Designing a minibinder against a Knr4/Smi1-like domain-containing protein

The target is a Knr4/Smi1-like domain-containing protein from the Terrabacteria group.

Target sequence: MSAVNWKQLIVQLVLVKQALSEVDTKKLWYFRLPRIAASEETLRRVEAHLGESLDPQYREFLLHADGWPTFYQVVDLFGSGDLLGGGAALRGAEMLSYVEDVALAASGLRREDLLPIAVSASDLDLFVMLTKSSTIPGTVIWFAGSEVDRFPNFSEYFLAMTDYNREEVNYFLQS

Starting binder: MLTPEEAEEWVEFFVQHGSDYEVVKKIFERRPDLLDLFLSNLDRFSDEFLEEFEESAKDDPEVLRLFRRFR

Computed backbone of the complex, before any changes:
């Protein structure tokens, strides 16, 4: 199994976000850098709090960057502080409560298998990762009221969000 | 123009991610003011970091010359 090169993927997204900040003349989206890496000790505290080990790809990412504010538009990617119940955790829980049971059933998901990992500060966007009790652990689901998309693992989710940031650059260049 | 808060955020980013010049060089090419910021803050980096940066910058003689001047 090849390891994800998080240093390269993080800088790739930083470059895309730099390009976006240059063309976003109306300042619709803020440019923020990823947060300083979490320590192993901090991640062990997160895992104790959650009652299970973190997904390996997401865990490895957190050892390079402990979350990323405005990761995409107004969506904040969770770090250890959020996973421990601070920061954006209440917003994530609130947005998850707005996903109706019928929408979860339509997606083949159980509410107890969902861990929020990113949430919009002001929009409907919520991203959850399937926990180890799921049949598809580590899969990331994008909700905006109902399922918009899903990604088979955290690295594919990260790359997809990099691509969505690139689409924003192209949108502003065409305006 | 970077505020002091923005500059500190970038320096912290470089402490975490900036030791391999080949990884960050496009950031510097796009924003030369960030290279200036990086070079003005070399005291924030470990000796191991500085050795890695120098080795990884060996094929860019202008960057290497500036790095050695500021070190």
């Amino acid at each position: 199994m090849s390891a994800v090169n998080w240093k390269q993927l993080i800088v790739q997204l930083v470059l895309v976000k730099q390009a976006l900040s240059e063309v976003d003349t109306k300042k619709l989206w803020y440019f923020r850098l990823p947060r300083i890496a979490a320590s192993e000790e901090t991640l062990r505290r997160v895992e104790a709090h959650l009652g299970e080990s973190l997904d390996p790809q997401y865990r490895e990412f957190l050892l390079h960057a402990d979350g990323w504010p405005t990761f995409y538009q107004v969506v904040d990617l969770f770090g250890s502080g959020d996973l421990l119940g601070g920061g954006a955790a209440l917003r994530g829980a609130e947005m998850l409560s707005y996903v109706e049971d019928v929408a979860l059933a339509a997606s083949g998901l159980r509410r107890e298998d969902l861990l929020p990992i990113a949430v919009s500060a002001s929009d409907l966007d919520l991203f959850v990762m399937l926990t180890k009790s799921s049949t598809i652990p580590g899969t990331v689901i994008w909700f905006a009221g109902s399922e918009v998309d899903r990604f088979p693992n955290f690295s594919e989710y990260f790359l997809a969000m990099t691509d969505y940031n690139r689409e924003e650059v192209n949108y502003f260049l065409q305006s | 123009m970077l505020t002091p808060e923005e500059a500190e955020e970038w320096v912290e980013f470089f402490v975490q991610h900036g030791s391999d010049y080949e990884v960050v060089k496009k950031i510097f090419e796009r924003r030369p003011d960030l290279l200036d910021l990086f070079l003005s803050n070399l005291d924030r980096f470990s000796d191991e970091f500085l050795e890695e940066f120098e080795e990884s910058a060996k094929d860019d003689p202008e960057v290497l010359r500036l790095f050695r001047r500021f070190r």

All structures and binding outcomes here come from computation, and none has been measured.

Variant 1. With E9W/V23W, the predicted interaction loses much of its strength against the template, meaning the best design so far, here the starting binder. In the binder's first helix, Trp9 trades a salt bridge to target Arg32 for packing around target Ile10, Val14, Leu33 and Pro34. In the second helix, Trp23 reaches beyond target Val11 to Lys7 and Gln8. The binder shifts, and its Trp10 leaves target Phe31 and Leu33, suggesting that the added bulk disrupts the existing fit.

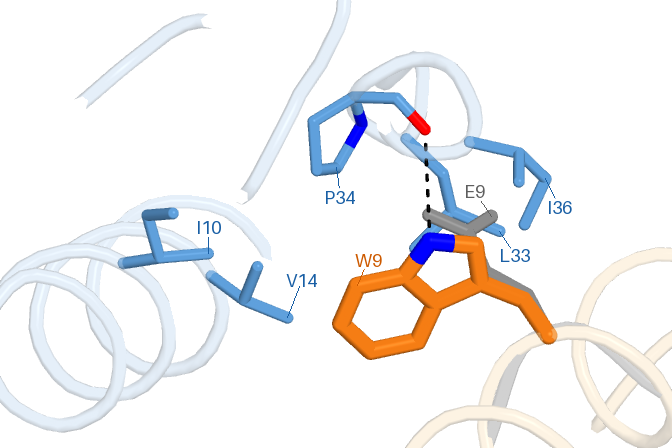
E9W near target Ile10, Val14, Leu33 and Pro34, with the old binder laid onto the new pose, the old side chain gray, the new one orange and target residues blue. Each close-up shows one of several predicted models, with close polar atoms joined by dashes; the text follows the consensus of the predictions, so the two can differ.

Variant 2. For V24P, the binding outlook is likely negative. Binder Val24 only grazes target Val11, and proline makes no lasting contact, while binder His17 loses its packing on target Ile10. Proline lacks a backbone amide hydrogen and may disturb the second helix here.

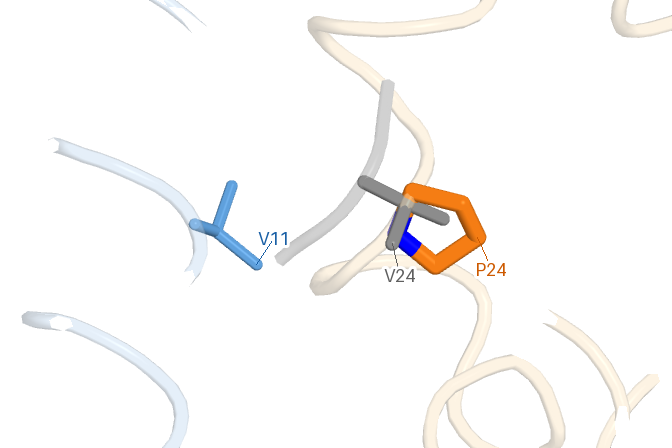
V24P beside target Val11.

Variant 3. Carrying E9I/R30I, the binder forms a far weaker predicted interaction than the template does. Isoleucine can keep neither the salt bridge from binder Glu9 to target Arg32 nor that from binder Arg30 to target Glu22. Losing these pairs is a plausible cause, but no reliable pose emerges and the changes cannot be separated.

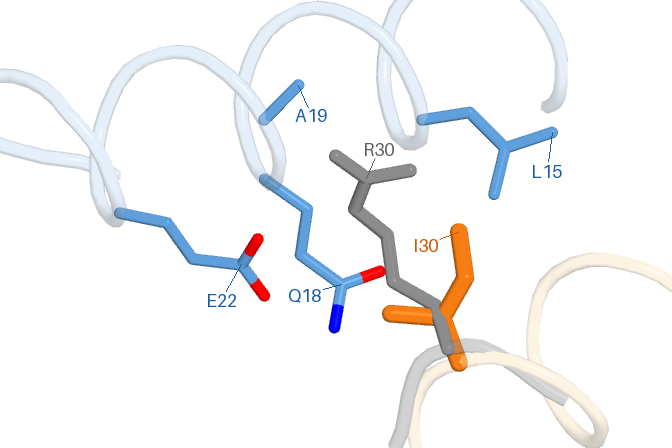
R30I with target Leu15, Gln18, Ala19 and Glu22.

Variant 4. E12Q/H17N gives a binder predicted to be tighter than the template. In the first helix, Gln12 packs on target Ile36 as glutamate did, without the charge. Asn17 gives up histidine's contacts with target Ile10 and His64 and merely brushes Lys7. Binder Gln16 gains packing on target Ala37, while binder Glu9 lets go of target Leu33. These contacts do not readily explain the gain. Both changes enter the template.

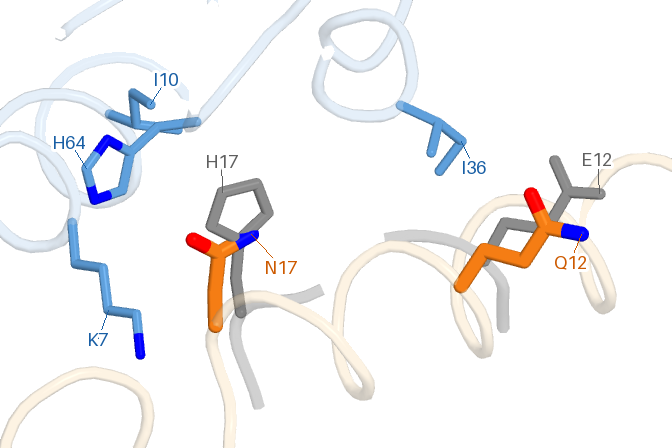
H17N and E12Q with target Lys7, Ile10, Ile36 and His64.

Variant 5. With L34I, the binder is expected to hold the target about as firmly as the template does. Either side chain in this third-helix position only skims target Gln18, so the conservative swap probably has little to alter, although binder Ile27 picks up target Val14. The template keeps Leu34.

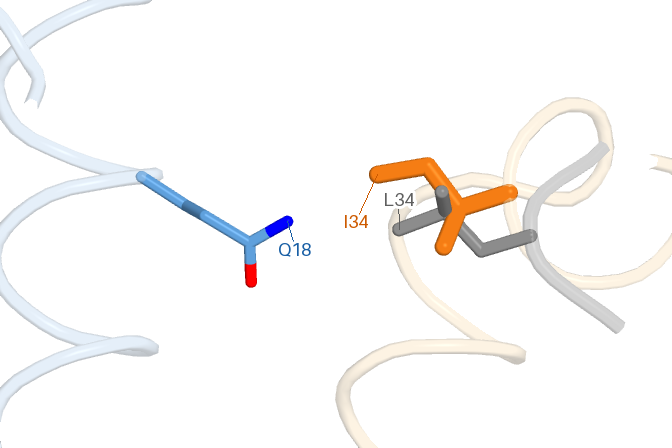
L34I beside target Gln18.

Variant 6. W10Y/N17A is predicted to destabilize the complex greatly. Binder Trp10 spreads across target Val14, Gln18, Phe31 and Leu33. The smaller tyrosine ring keeps Leu33 and hydrogen bonds to Gln18, but loses the other packing. Binder Ala17 makes no stable contact. Since Asn17 contributed little contact in this template, the lost tryptophan surface is the likelier cause, though it is not isolated here.

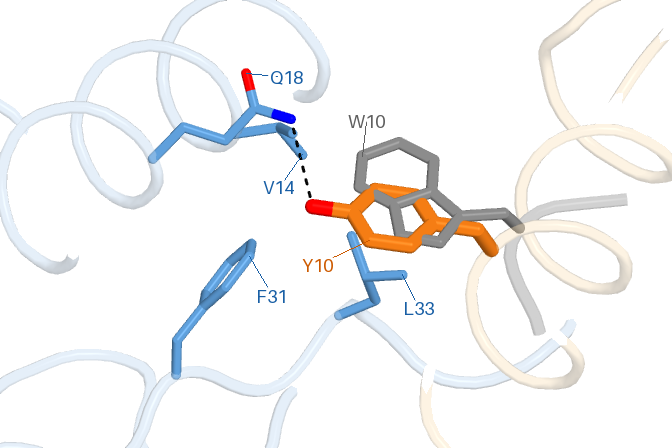
W10Y with target Val14, Gln18, Phe31 and Leu33.

Variant 7. The modelled interaction of the Q12M/Q16L variant loses a great deal of strength. Both binder glutamines packed on target Ile36, and Gln16 also hydrogen bonded to the backbone of target Ala37 and His64. Leucine's side chain cannot make such bonds, which may matter, but the variant has no dependable pose to inspect.

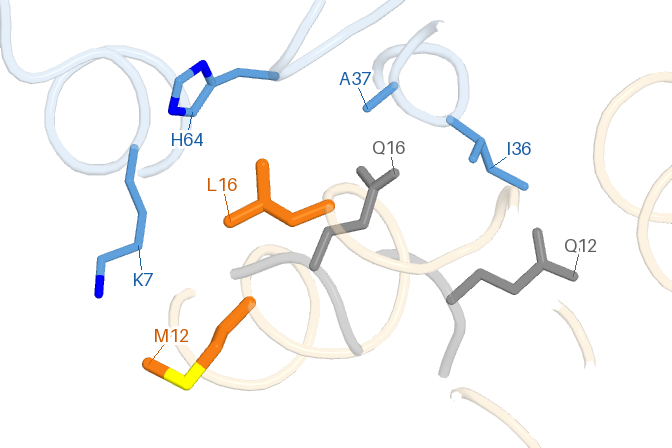
Q16L and Q12M with target Lys7, Ile36, Ala37 and His64.

Variant 8. The binding outlook for Q16M/L34T is likely negative. Binder Met16 still packs on target Ala37 but loses Ile36 and the hydrogen bonds glutamine made. Binder Thr34 drops a marginal contact with target Gln18. This again suggests that position 16 needs a polar group, although threonine could also weaken the third helix.

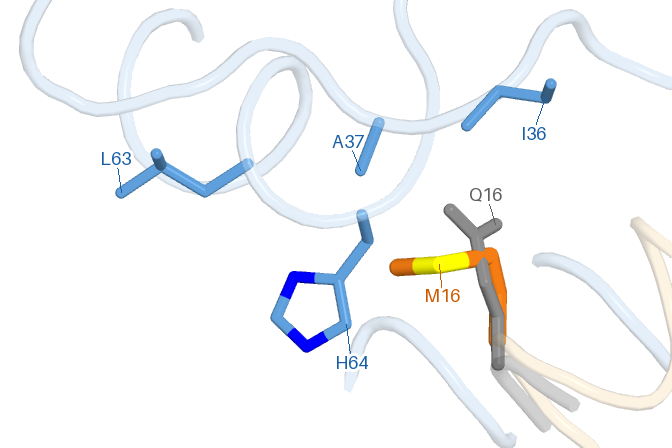
Q16M with target Ile36, Ala37, Leu63 and His64.

Variant 9. Carrying I27L, the binder forms a stronger predicted interaction than the template does. This second-helix residue stays on target Leu15 and exchanges Val11 for Val14. Binder Arg30 also gains packing on Leu15, and binder Arg31 a hydrogen bond to target Gln18. Leucine branches farther from the backbone than isoleucine, which may seat the helix better on this nonpolar surface. Leu27 joins the template.

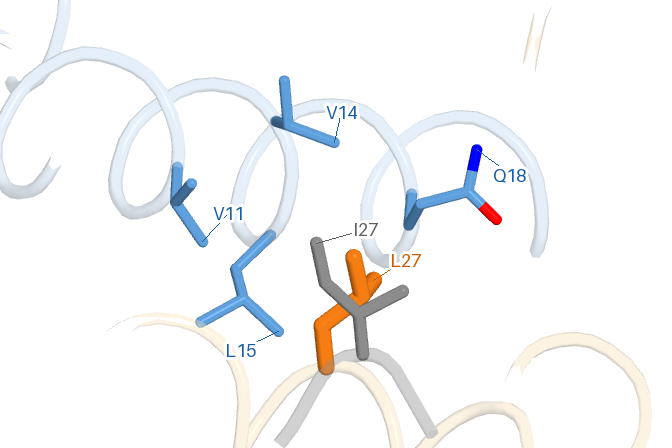
I27L with target Val11, Val14, Leu15 and Gln18.

Variant 10. F13K/L27F gives a binder predicted to be far looser than the template. Binder Phe13 sat among target Ile10, Val11, Val14, Leu33 and Pro34, a hydrophobic patch ill suited to lysine's charge. A phenylalanine at binder position 27 might also crowd target Val14 and Leu15. With no trustworthy pose, either or both could be responsible.

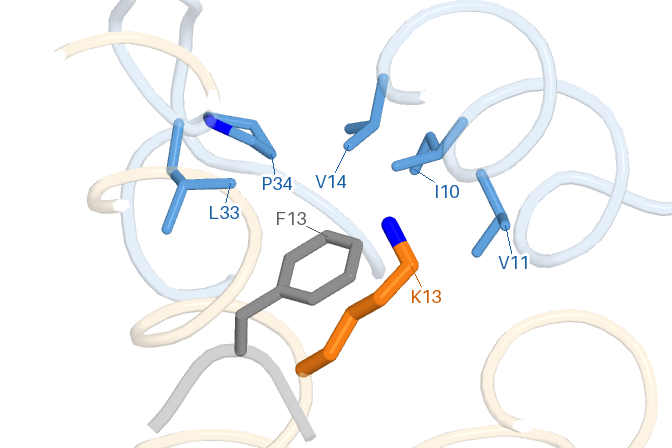
F13K with target Ile10, Val11, Val14, Leu33 and Pro34, the variant laid onto the earlier design's pose.

Variant 11. With L27S, the binder is expected to hold the target much less firmly. Serine hydrogen bonds to target Gln18 but abandons the packing on Val14 and Leu15. The contacts that binder Arg30 and Arg31 gained with Leu27 disappear, and binder Phe13 loses target Ile10. A small polar group seems a poor substitute for nonpolar bulk here.

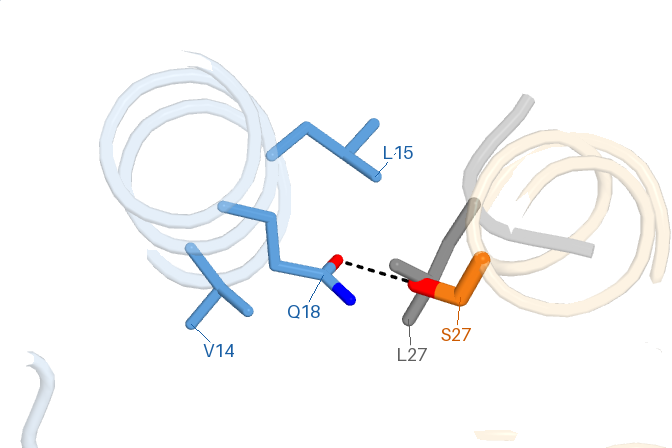
L27S with target Val14, Leu15 and Gln18.

Variant 12. W10L strongly destabilizes the predicted complex. No credible pose is found, but this single change isolates binder Trp10. Leucine is also hydrophobic, so the broad indole ring is probably needed to span target Val14, Gln18, Phe31 and Leu33, consistent with variant 6.

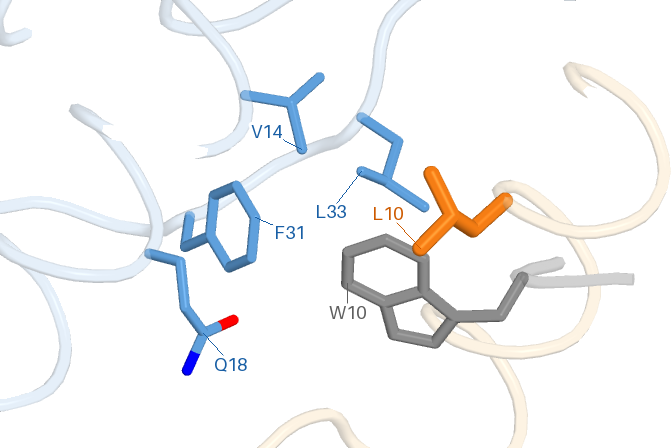
W10L with target Val14, Gln18, Phe31 and Leu33.

Variant 13. With Q16D/K26P, the predicted interaction gains greatly in strength over the template. Binder Asp16 releases target Ile36 but keeps its packing and backbone hydrogen bond at Ala37. Binder Asn17 now packs on target Ile10 and hydrogen bonds to both backbone and side chain of His64, perhaps because its shorter neighbor lets it approach. Binder Pro26 packs on target Leu15 as lysine did, while binder Arg30 loses that contact. Neither change can claim the gain alone, and both are carried forward.

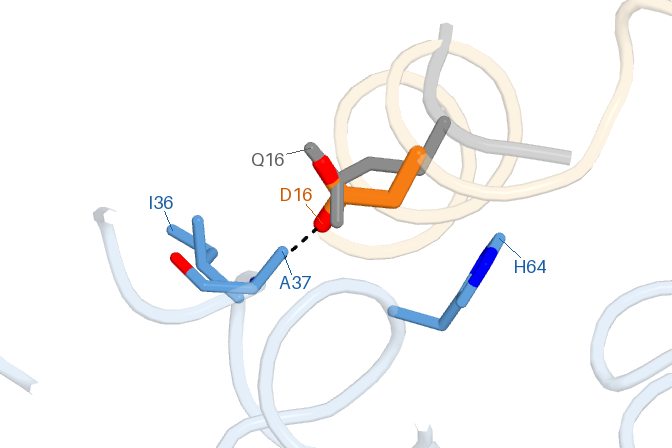
Q16D with target Ile36, Ala37 and His64.

Variant 14. For N17F/P26E, the binding outlook is likely negative. Binder Phe17 packs widely, on target Lys7, Ile10, Val11 and His64, but the hydrogen bonds to His64 vanish. Binder Asp16 also loses target Ala37, and binder Phe13 loses Ile10. Binder Glu26 retains target Leu15. The ring may displace its neighbors, though removing proline could also contribute.

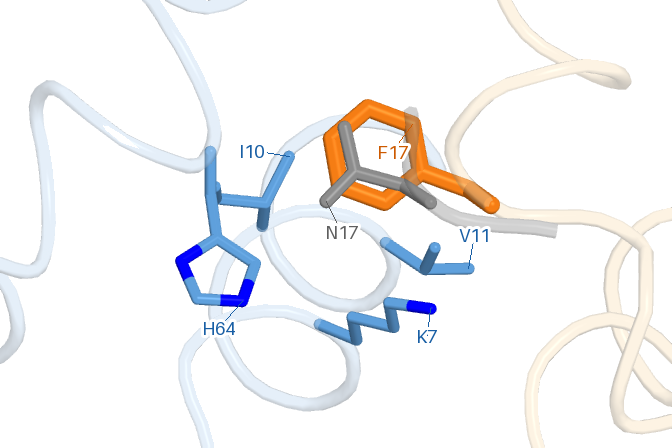
N17F with target Lys7, Ile10, Val11 and His64.

Variant 15. Carrying D16E, the binder forms a much weaker modelled interaction than the template does. Glutamate keeps the charge and adds one methylene, yet loses the hydrogen bond to target Ala37 and makes only glancing contacts nearby. Binder Asn17 detaches from target Ile10 and His64, and new packing of binder Val24 on target Val11 does not compensate. Side-chain length appears critical here.

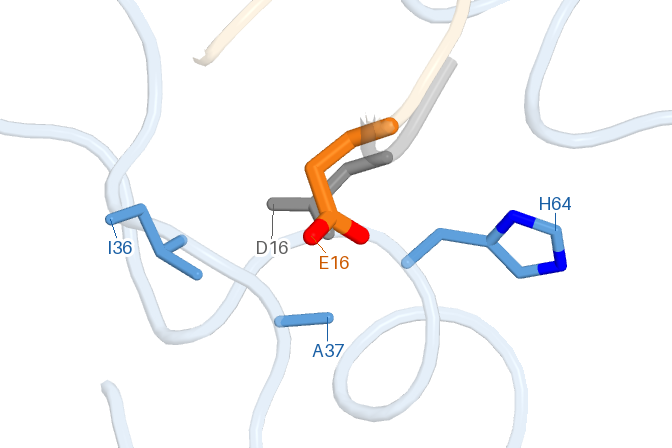
D16E with target Ile36, Ala37 and His64.

Variant 16. D16Q/R30E gives a binder predicted to be far looser than the template. Binder Gln16 returns to target Ile36 without bonding to Ala37, and binder Asn17 again loses target Ile10 and His64. Binder Glu30 replaces the salt bridge to target Glu22 with closely placed like charges. Both changes plausibly hurt.

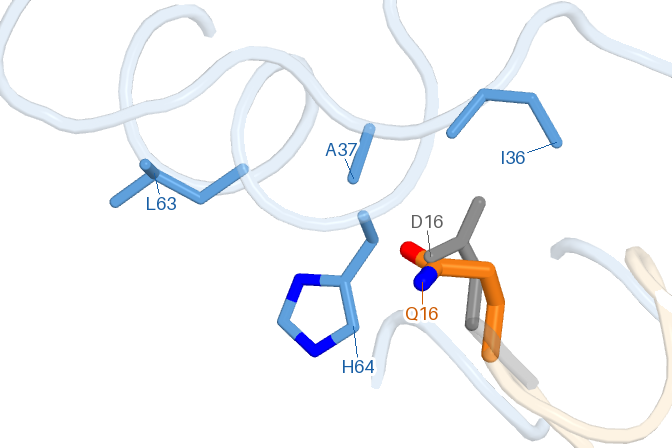
D16Q with target Ile36, Ala37, Leu63 and His64.

The best design overall is variant 13. It carries E12Q/Q16D/H17N/K26P/I27L and is predicted to bind far better than the starting binder, with a confidently modelled interface.

Final binder: MLTPEEAEEWVQFFVDNGSDYEVVKPLFERRPDLLDLFLSNLDRFSDEFLEEFEESAKDDPEVLRLFRRFR

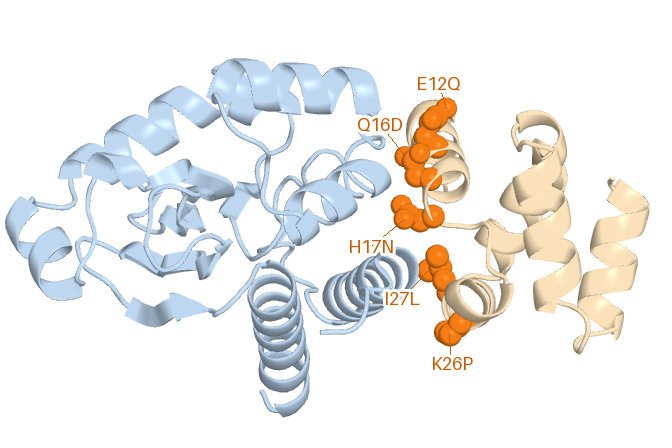
The whole final complex, with the target pale blue, the binder pale orange and the side chains that differ from the start as orange spheres.

For this target, the predictions favor a hydrophobic center with precisely sized polar groups around it. Binder Trp10 and Phe13 cover the surface around target Val14 and Leu33. Position 10 appears to need the full indole ring, and position 13 suits an aromatic, though it was never changed alone. Leucine is preferred to isoleucine or serine at binder position 27, against target Leu15, with binder Val23 and Pro26 packing on the same target helix.

At the edges, the predictions favor short polar side chains at binder positions 16 and 17, with aspartate bonding to the backbone of target Ala37 and asparagine to His64. Binder Gln12 rests on target Ile36, and a positive charge at binder position 30 complements target Glu22.

The predictions argue against shrinking the hydrophobic anchors, lengthening Asp16, or making positions 16 and 17 nonpolar. They also disfavor proline at position 24, although the best design has one at 26. Tryptophans at 9 and 23 together, and an acid facing target Glu22, appear only in poorer variants. Extra contacts seem to help little when they displace those already holding the binder in place.